The target is a metalloregulator ArsR/SmtB family transcription factor from Chloroflexota; the sequence may be one domain of it: MNPVQLDADRLAAMLRALSNPVRLEIIRTLAHVGEQQCIDLTRETDLAQSTVSEHLRVLKDAGLIQPCGPGPRSGYCIRADALLWLKQALIAL
The starting binder is a nanobody, numbered here, like the target, sequentially along the chain shown: QVQLVETGGGLVQPGGSLRLSCTASGFTIKDWIMGWYRQAPGKQRELVAVISDTGRIRNYTDSVRGRFTISRDNTKNMVYLQMNSLKPEDTAVYYCNVEKSDSWGQGTQVTVSS

Backbone model:
Amino acid sequence: MNPVQLDADRLAAMLRALSNPVRLEIIRTLAHVGEQQCIDLTRETDLAQSTVSEHLRVLKDAGLIQPCGPGPRSGYCIRADALLWLKQALIAL
Amino acid sequence: QVQLVETGGGLVQPGGSLRLSCTASGFTIKDWIMGWYRQAPGKQRELVAVISDTGRIRNYTDSVRGRFTISRDNTKNMVYLQMNSLKPEDTAVYYCNVEKSDSWGQGTQVTVSS
């Protein structure tokens, strides 16, 4: 089967994760800089740290971002494959 | 017509400071991610700093982190790059650009000479 066949549970989870303006801003910024760029969103943002941690958890659990950089307290980068999948799933609607 | 005009470059000694300005016309920057890029002779253009549309998220390439600060003034339609503790390896033409654009202005030359 074509991998663009709808996985409704995955699509719904991604859309829930993106239905927040702050999380959209995070995703747009990470997508703009590309998956090779790692951003420490806890240090280089005007967002409250507890709020940032929850946003990152939601985006990570939806499979949209991944940890990157050295060590366990590194930044995050976009999962380009996930973003591409999401775009294709939306086109297939 | 979308135009981005970079100013503020110049010749500076190592350890010095410069502030670059980017003036946008033909669109309002308030809805767009903005970035500063640089290109040294014989090298490809590289991202230096990025700032989200609201200004709440900023990021820098590792070689400038802690020394450079990107900021924006949406009411003036301008983006800035404050460059402190300049080093000879910062010598390049600096450009600003807007999200999803492949059009570039003339840039502004920064030369750090020892």
């Amino acid at each position: 089967m074509n991998p663009v066949q709808l996985d409704a549970d995955r699509l719904a989870a991604m859309l829930r994760a993106l239905s927040n303006p702050v999380r959209l801003e995070i995703i747009r910024t990470l997508a703009h800089v590309g998956e090779q760029q790692c951003i420490d969103l806890t240090r280089e943002t005007d967002l409250a740290q507890s709020t940032v941690s929850e946003h990152l958890r939601v985006l990570k659990d939806a499979g949209l971002i991944q940890p990157c950089g050295p060590g366990p307290r590194s930044g995050y980068c976009i999962r380009a494959d996930a973003l591409l999948w999401l775009k294709q799933a939306l086109i297939a609607l | 017509q979308v135009q981005l005009v970079e100013t503020g470059g110049g010749l500076v000694q190592p350890g010095g400071s410069l502030r670059l300005s980017c003036t946008a016309s033909g669109f309002t920057i308030k809805d767009w991610i903005m970035g500063w890029y640089r290109q040294a002779p014989g090298k490809q253009r590289e991202l230096v700093a990025v700032i989200s549309d609201t200004g709440r998220i900023r990021n820098y390439t590792d070689s400038v982190r802690g020394r450079f600060t990107i900021s924006r003034d949406n009411t003036k339609n301008m983006v800035y790059l404050q460059m402190n503790s300049l080093k000879p390896e910062d010598t390049a033409v600096y450009y600003c650009n807007v999200e999803k654009s492949d059009s570039w202005g003339q840039g502004t030359q920064v030369t750090v000479s020892s």

Every structure and every binding outcome below is computed, not measured in a laboratory.

## S52G

What happens when S52, in CDR2 of the binder, gives up its side chain and becomes glycine?

This mutant is predicted to bind far worse than the parent, which at this point is the starting design. In the parent, S52 hydrogen-bonds to the target's E25, a helix residue, and lies against it. G52 only grazes E25 and T29. The backbone of D53 picks up a hydrogen bond to E25, but that does not rescue the mutant. A likely reason is that glycine has no polar side chain to offer the glutamate. The parent is kept.

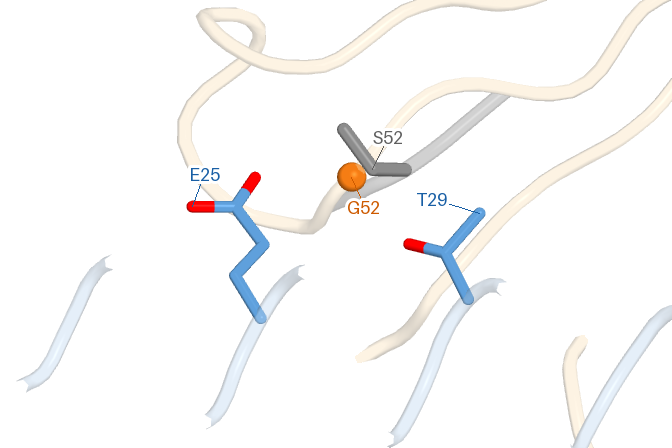
S52G beside target residues E25 and T29, with the old side chain in gray, the new one in orange and the target in blue. In every panel, a dashed line is a polar contact in that particular model; the text follows the consensus of the predictions, so the two can differ.

## G55D and R56N

Two neighbors in CDR2 change together: G55 becomes an acid and R56 becomes a shorter, uncharged asparagine. Does the pair help?

Predicted affinity is much lower, so the parent stays as it was. G55 had only a slight contact with the target's D46, and D55 now brings a second negative charge close to that residue. R56 had a salt bridge with E25, contact with D46 and backbone-to-backbone pairing with D46. N56 keeps the pairing, adds a backbone hydrogen bond to T45 and touches L47, but loses the salt bridge. Repulsion between D55 and D46 is a plausible part of the cause, though the two changes are not separated here.

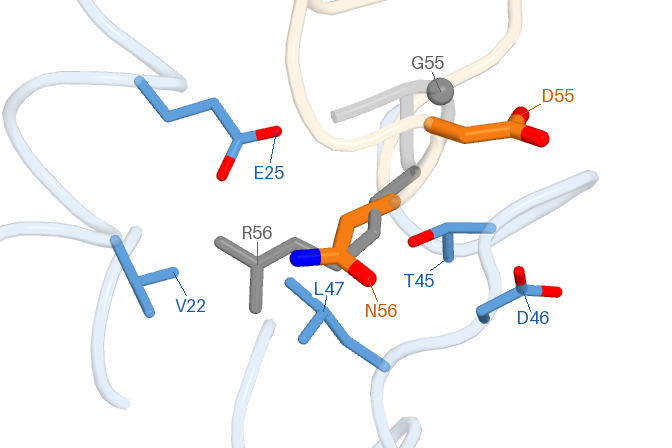
G55D and R56N near target residues V22, E25, T45, D46 and L47.

## I57M

I57 sits in CDR2. Can methionine, also hydrophobic but more flexible, take its place?

The calculation disfavors the change, and the parent is retained. I57 nestles among the target's E25, I26, T29 and L41, whereas M57 keeps only I26. The binder's I33 and V50 both gain contact with T29, without making up the difference. Methionine's flexible chain probably fills this spot less well than the compact, branched isoleucine.

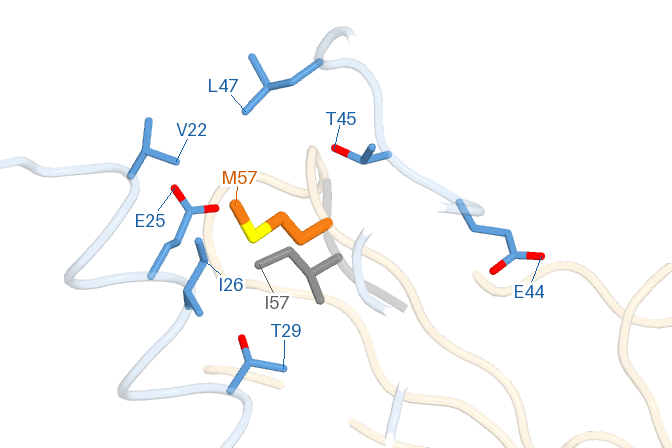
I57M near target residues V22, E25, I26, T29, E44, T45 and L47.

## D53L

D53 is an acid in CDR2. What if it becomes leucine, which is hydrophobic and uncharged?

Predicted binding is reduced, and the parent carries on. D53 has a mixed position: its charge lies uncomfortably close to the target's E25, yet it forms a salt bridge with R28. L53 rests against R28 and removes the clash of charges, while the backbone of T54 gains a hydrogen bond to E25. The drop suggests that the partnership with R28 matters more, since leucine can offer an arginine neither a charge nor a hydrogen bond.

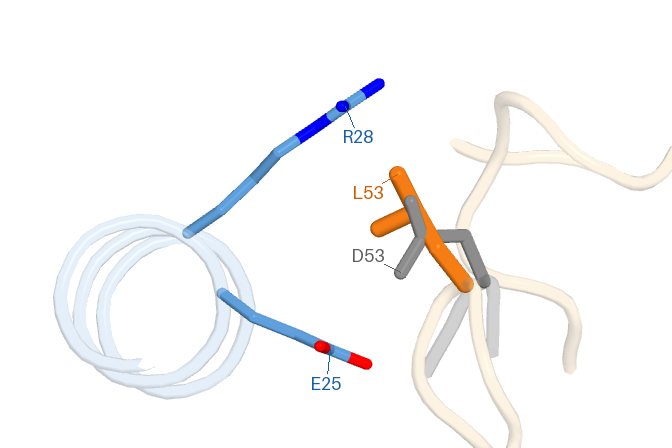
D53L beside target residues E25 and R28.

## N59S

How much does N59, near the end of CDR2, depend on its size? Serine is a smaller polar substitute.

Predicted binding is unchanged, so there is no reason to replace the parent. Both N59 and S59 lie against the target's I39, a loop residue, and no other contact shifts. Asparagine seems to draw little from this hydrophobic neighbor, so a smaller polar side chain costs nothing noticeable.

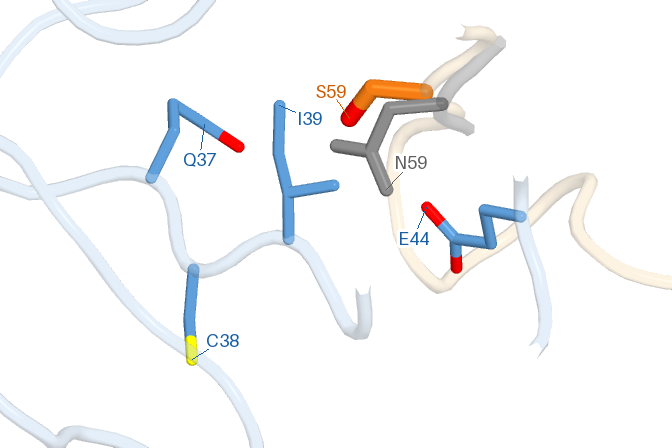
N59S near target residues Q37, C38, I39 and E44.

## E99D

E99 is in CDR3. Would aspartate, with the same charge on a shorter side chain, do the same job?

The mutant is predicted to bind worse, and the parent holds its place. E99 forms a salt bridge with the target's R28, while D99 forms a hydrogen bond to H32 instead. Around it, K100 comes to lie against H32, Y37 loses its hydrogen bond to H32, and L47 loses contact with V33. The charge is the same, so the shorter reach of aspartate is the likely problem.

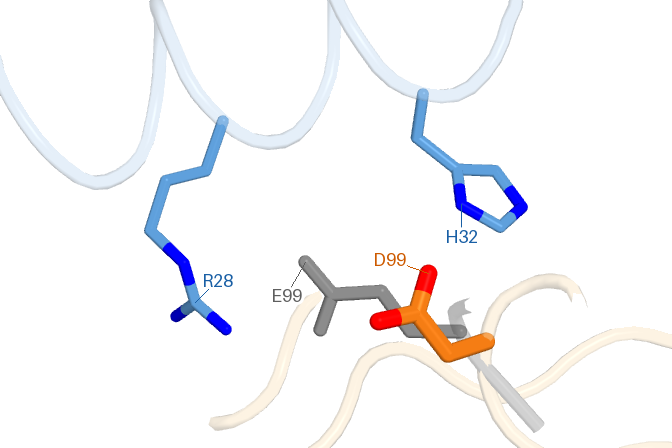
E99D beside target residues R28 and H32.

## T54I and R58G

Here two CDR2 residues change at once: polar T54 becomes isoleucine, and charged R58 becomes glycine. What does the pair do?

The calculation strongly disfavors it, and the parent remains. T54 hydrogen-bonds to the target's E25 and lies against it. R58 pairs backbone to backbone with E44 and forms a salt bridge with D46. The model finds no trustworthy placement for the mutant, so its new contacts cannot be read. Glycine cannot make R58's salt bridge, which may contribute, but nothing here divides the blame between the two changes.

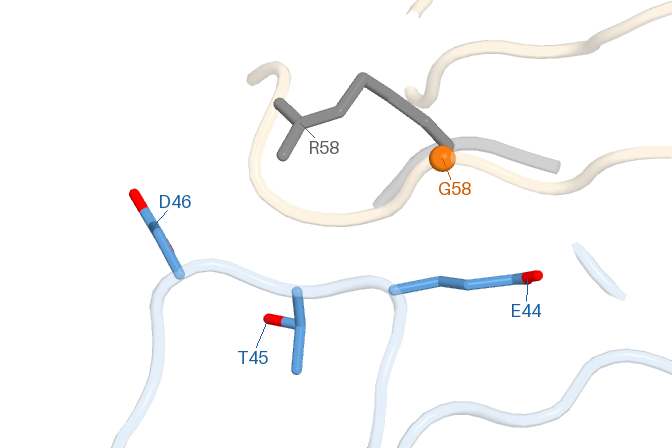
R58G, from the mutant that also carries T54I, near target residues E44, T45 and D46.

## S52R

Back to S52. The target's E25 is negative, so would a large, positive arginine at this position suit it?

Predicted affinity is much lower, and the parent is not replaced. Serine's hydrogen bond and close contact with E25 give way to a model with no reliable pose, so the fate of R52 is unknown. The charge should suit E25, which makes size the likelier obstacle: arginine is far bulkier than serine.

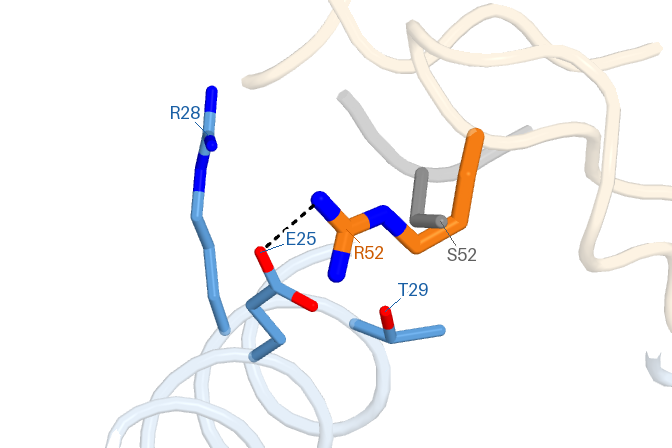
S52R near target residues E25, R28 and T29.

## I57Q

What if I57 becomes glutamine, similar in reach but polar?

This mutant is predicted to bind far worse, leaving the parent in place. Isoleucine's contacts with the target's E25, I26, T29 and L41 cannot be compared with glutamine's, because the model does not settle on a dependable pose. A plausible reading is that a polar amide is poorly suited to a place lined partly by I26 and L41.

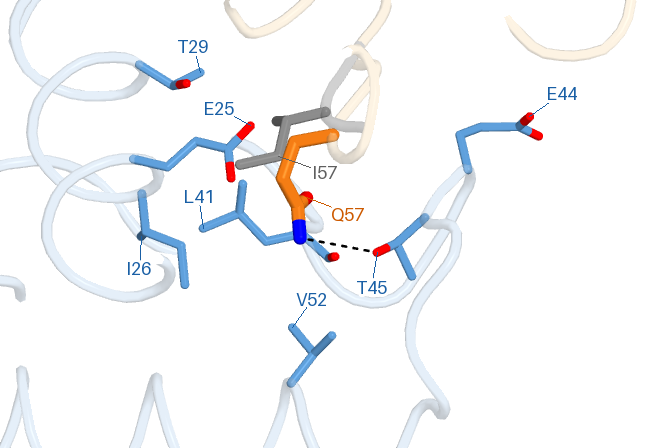
I57Q near target residues E25, I26, T29, L41, E44, T45 and V52.

## I33V and S52A

I33 in CDR1 is trimmed to valine while S52 in CDR2 loses its hydroxyl and becomes alanine. Can the binder spare both?

Predicted binding is reduced, and the parent stands. V33 still touches the target's R28 and H32 and adds T29. A52 still lies against E25 but no longer hydrogen-bonds to it. Elsewhere, V50 gains T29 while I57 loses it, N59 hydrogen-bonds to the backbone of D40, and E99 comes to lie against R28. The missing hydrogen bond at position 52 is a reasonable suspect, in line with S52G, but the valine's share is not isolated.

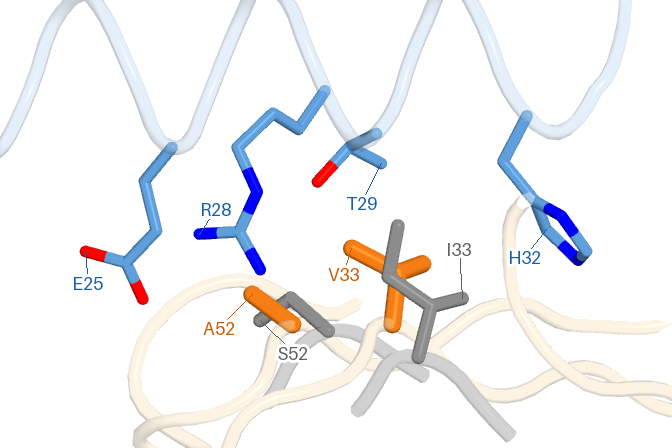
I33V and S52A near target residues E25, R28, T29 and H32.

## T54P and E99K

T54 in CDR2 becomes rigid proline, and E99 in CDR3 has its charge reversed to lysine. How does the binder cope?

Predicted affinity falls a long way, and the parent is kept. T54's hydrogen bond to the target's E25 is gone, leaving P54 with a passing touch. E99's salt bridge with R28 is lost too, and K99 lies against H32. Y37 loses its hydrogen bond to H32 and L47 its contact with V33, while D53 moves away from E25 and the backbone of R56 gains a hydrogen bond to it. Lysine cannot form a salt bridge with a like-charged arginine, which probably hurts, but the proline may hurt as well.

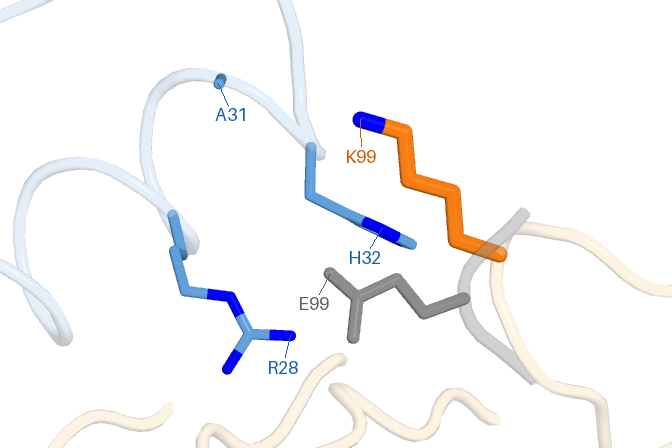
E99K, from the mutant that also carries T54P, near target residues R28, A31 and H32.

## D53Y and G55T

D53 becomes tyrosine, large and aromatic but still able to hydrogen-bond, and G55 becomes threonine. Both are in CDR2. Does anything change?

Predicted binding is about the same as the parent's, so the parent is not replaced. Y53 lies against the target's E25 and R28 and hydrogen-bonds to R28, where D53 had a salt bridge. T55 touches E25 and D46 only lightly. I33 and V50 gain contact with T29, I57 loses it, and N59 hydrogen-bonds to the backbone of D40. Tyrosine perhaps makes up for the lost charge by keeping a polar link to R28, though an effect of the threonine could be hidden in the total.

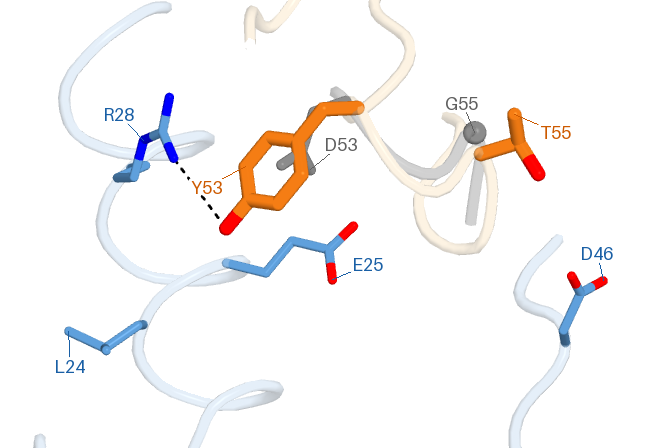
D53Y and G55T near target residues L24, E25, R28 and D46.

## D31G

D31 is in CDR1. Does the binder need its acidic side chain?

Apparently not: predicted binding is unchanged, and the parent continues. D31 reaches the target's R28 through a backbone hydrogen bond, and G31 makes the same one. Because the bond comes from the backbone, removing the side chain seems to cost little.

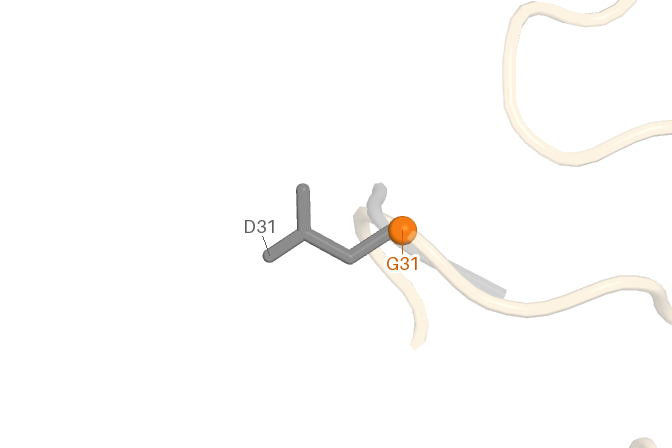
D31G in CDR1, with no target residue close enough to be drawn.

## R56P

What does proline do in place of R56, in the middle of CDR2?

The change is strongly disfavored by the calculation, and the parent survives. R56 forms a salt bridge with the target's E25, lies against D46 and pairs with D46 backbone to backbone. With P56 the model yields no dependable pose, so no new contacts can be described. Proline is a poor partner in backbone pairing, which offers a likely explanation.

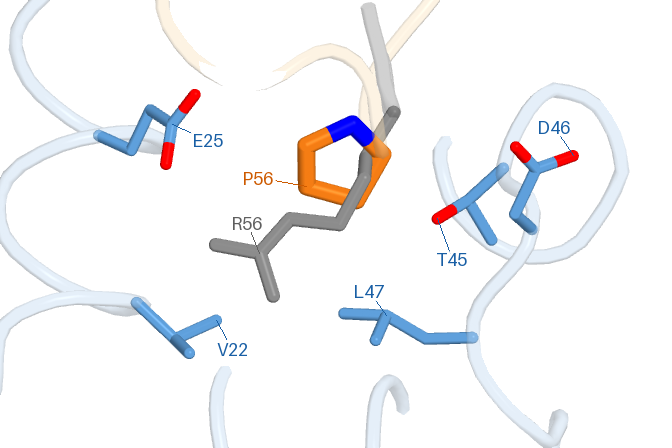
R56P near target residues V22, E25, T45, D46 and L47.

## I57H and N59W

Two CDR2 positions change together: I57 becomes polar histidine, and N59 becomes tryptophan, the largest aromatic. Is the exchange worthwhile?

The mutant is predicted to bind worse, so the parent is unchanged. H57 keeps the target's E25 and I26 and hydrogen-bonds to T45, but loses T29 and L41. W59 spreads from I39 to V33 and Q37 as well, and V50 gains H32. Wider contact at 59 does not carry the pair. The loss of hydrophobic isoleucine may be the cause, as the other changes at 57 also lower predicted affinity, but tryptophan is not cleared.

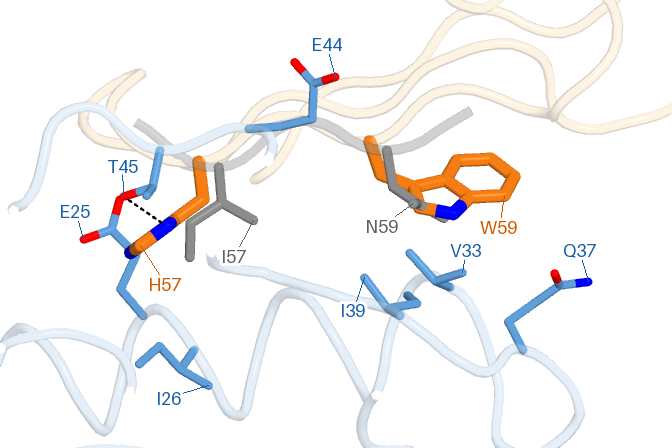
I57H and N59W near target residues E25, I26, V33, Q37, I39, E44 and T45.

## R56K and N59Y

R56 becomes lysine, keeping its positive charge, and N59 becomes tyrosine, an aromatic with a hydroxyl. What does this CDR2 pair do?

Predicted affinity is higher, and this mutant becomes the new parent, carrying K56 and Y59. K56 gives up the salt bridge with the target's E25 but keeps the backbone pairing and contact with D46, and adds L47. Y59 covers V33, Q37 and I39 and hydrogen-bonds to Q37. V50 gains H32, and I57 gains L47. Tyrosine's mix of aromatic surface and polar hydroxyl plausibly suits this mixed patch, but the two changes arrive together and the credit stays shared.

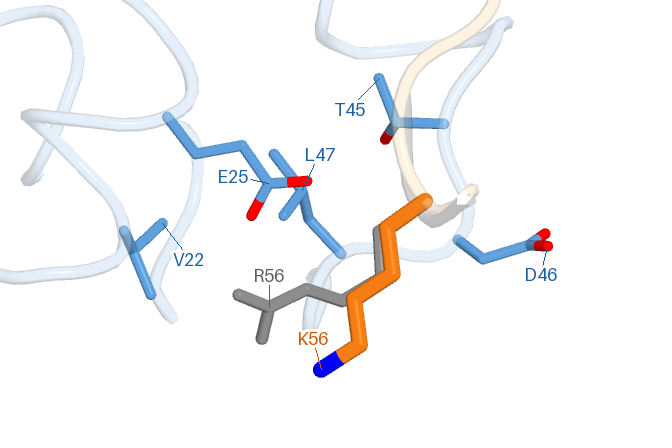
R56K, from the mutant that also carries N59Y, near target residues V22, E25, T45, D46 and L47.

## G55F

With K56 and Y59 in place, what if G55, the smallest residue, becomes phenylalanine, a large aromatic?

The calculation favors the change, and the parent now carries F55, K56 and Y59. G55 only brushed the target's E25 and D46. F55 lies against V22, E25 and L47, and its backbone hydrogen-bonds to E25 and T45 and pairs with the backbone of D46. There are costs: D53 loses its salt bridge with R28, though it also leaves the like charge of E25, and T54 trades its contact with E25 for a backbone hydrogen bond. The gain probably owes something to the aromatic ring covering hydrophobic V22 and L47.

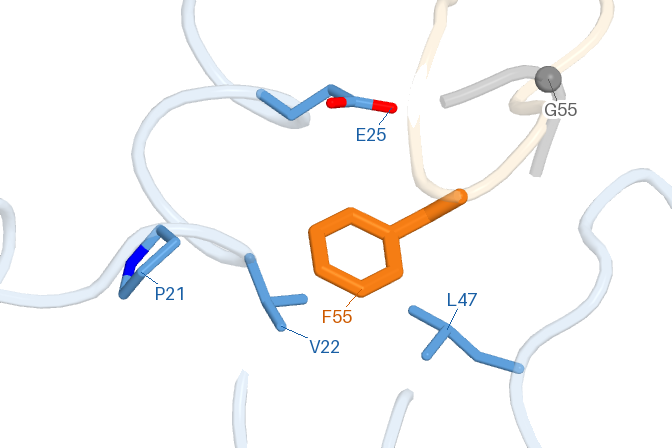
G55F near target residues P21, V22, E25 and L47, with the old binder laid onto the new pose.

## F55K and Y59H

Now both aromatic positions change: F55 becomes lysine, and Y59 becomes histidine. Can charge and polarity stand in for them?

The mutant is predicted to bind worse, and the parent is kept. K55 has only a faint contact with the target's D46. H59 hydrogen-bonds to Q37 and E44 and lies against I39 and E44, but loses V33. D53 regains its salt bridge with R28 along with its closeness to E25, and L47 touches Q37, while V50 loses H32 and T54 its backbone hydrogen bond. Losing the broad hydrophobic surface of F55 is a likely factor, though the histidine's part is not separated.

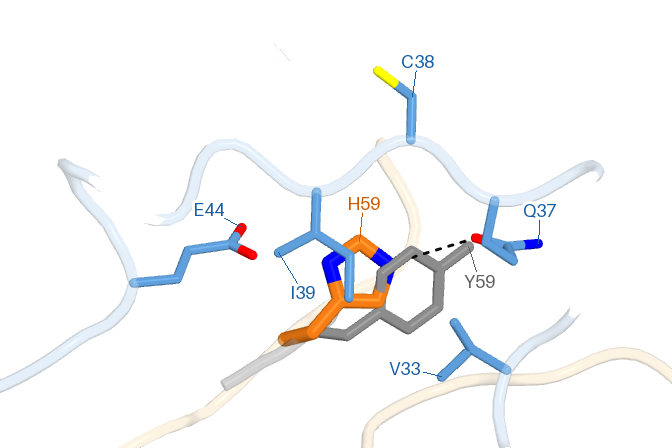
Y59H, from the mutant that also carries F55K, near target residues V33, Q37, C38, I39 and E44.

## The design that remains

The best design overall is the last parent, which differs from the start by G55F, R56K and N59Y. It is predicted to bind better than the starting design, though its modelled interface is only moderately confident: QVQLVETGGGLVQPGGSLRLSCTASGFTIKDWIMGWYRQAPGKQRELVAVISDTFKIRYYTDSVRGRFTISRDNTKNMVYLQMNSLKPEDTAVYYCNVEKSDSWGQGTQVTVSS

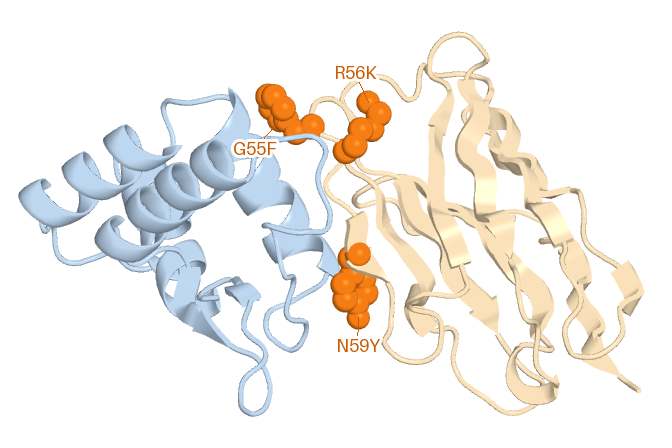
The whole final complex, with the target in pale blue, the binder in pale orange and the changed side chains F55, K56 and Y59 as orange spheres.

## What this target wants from a binder

The predictions favor a binder that works mainly through CDR2, with support from CDR3. Position 52 should stay small and polar, facing the target's E25: glycine and arginine both do far worse, and alanine does worse in company with I33V. Position 57 should stay isoleucine, since methionine and glutamine each lower predicted affinity, as does histidine paired with N59W.

At position 55, a large aromatic is favored, with phenylalanine tested alone. Aspartate and lysine there both appear in poorer pairs, and threonine in a neutral one. At 59, tyrosine looks promising but came with R56K; serine is as good as the original asparagine, so contact with I39 alone is a weak handle.

Position 56 tolerates lysine, at least beside Y59, and proline should be avoided there. Near the target's R28, glutamate is the best choice tested at 99, where aspartate is worse. At 53, aspartate beats leucine, and tyrosine may serve. At 31 the side chain hardly matters. R58 and T54 are best left alone for now, because they changed only in pairs that did far worse.

In short, match hydrophobic surface to V22 and L47, offer E25 a small polar partner, keep an acid within reach of R28, and be wary of adding negative charge near D46.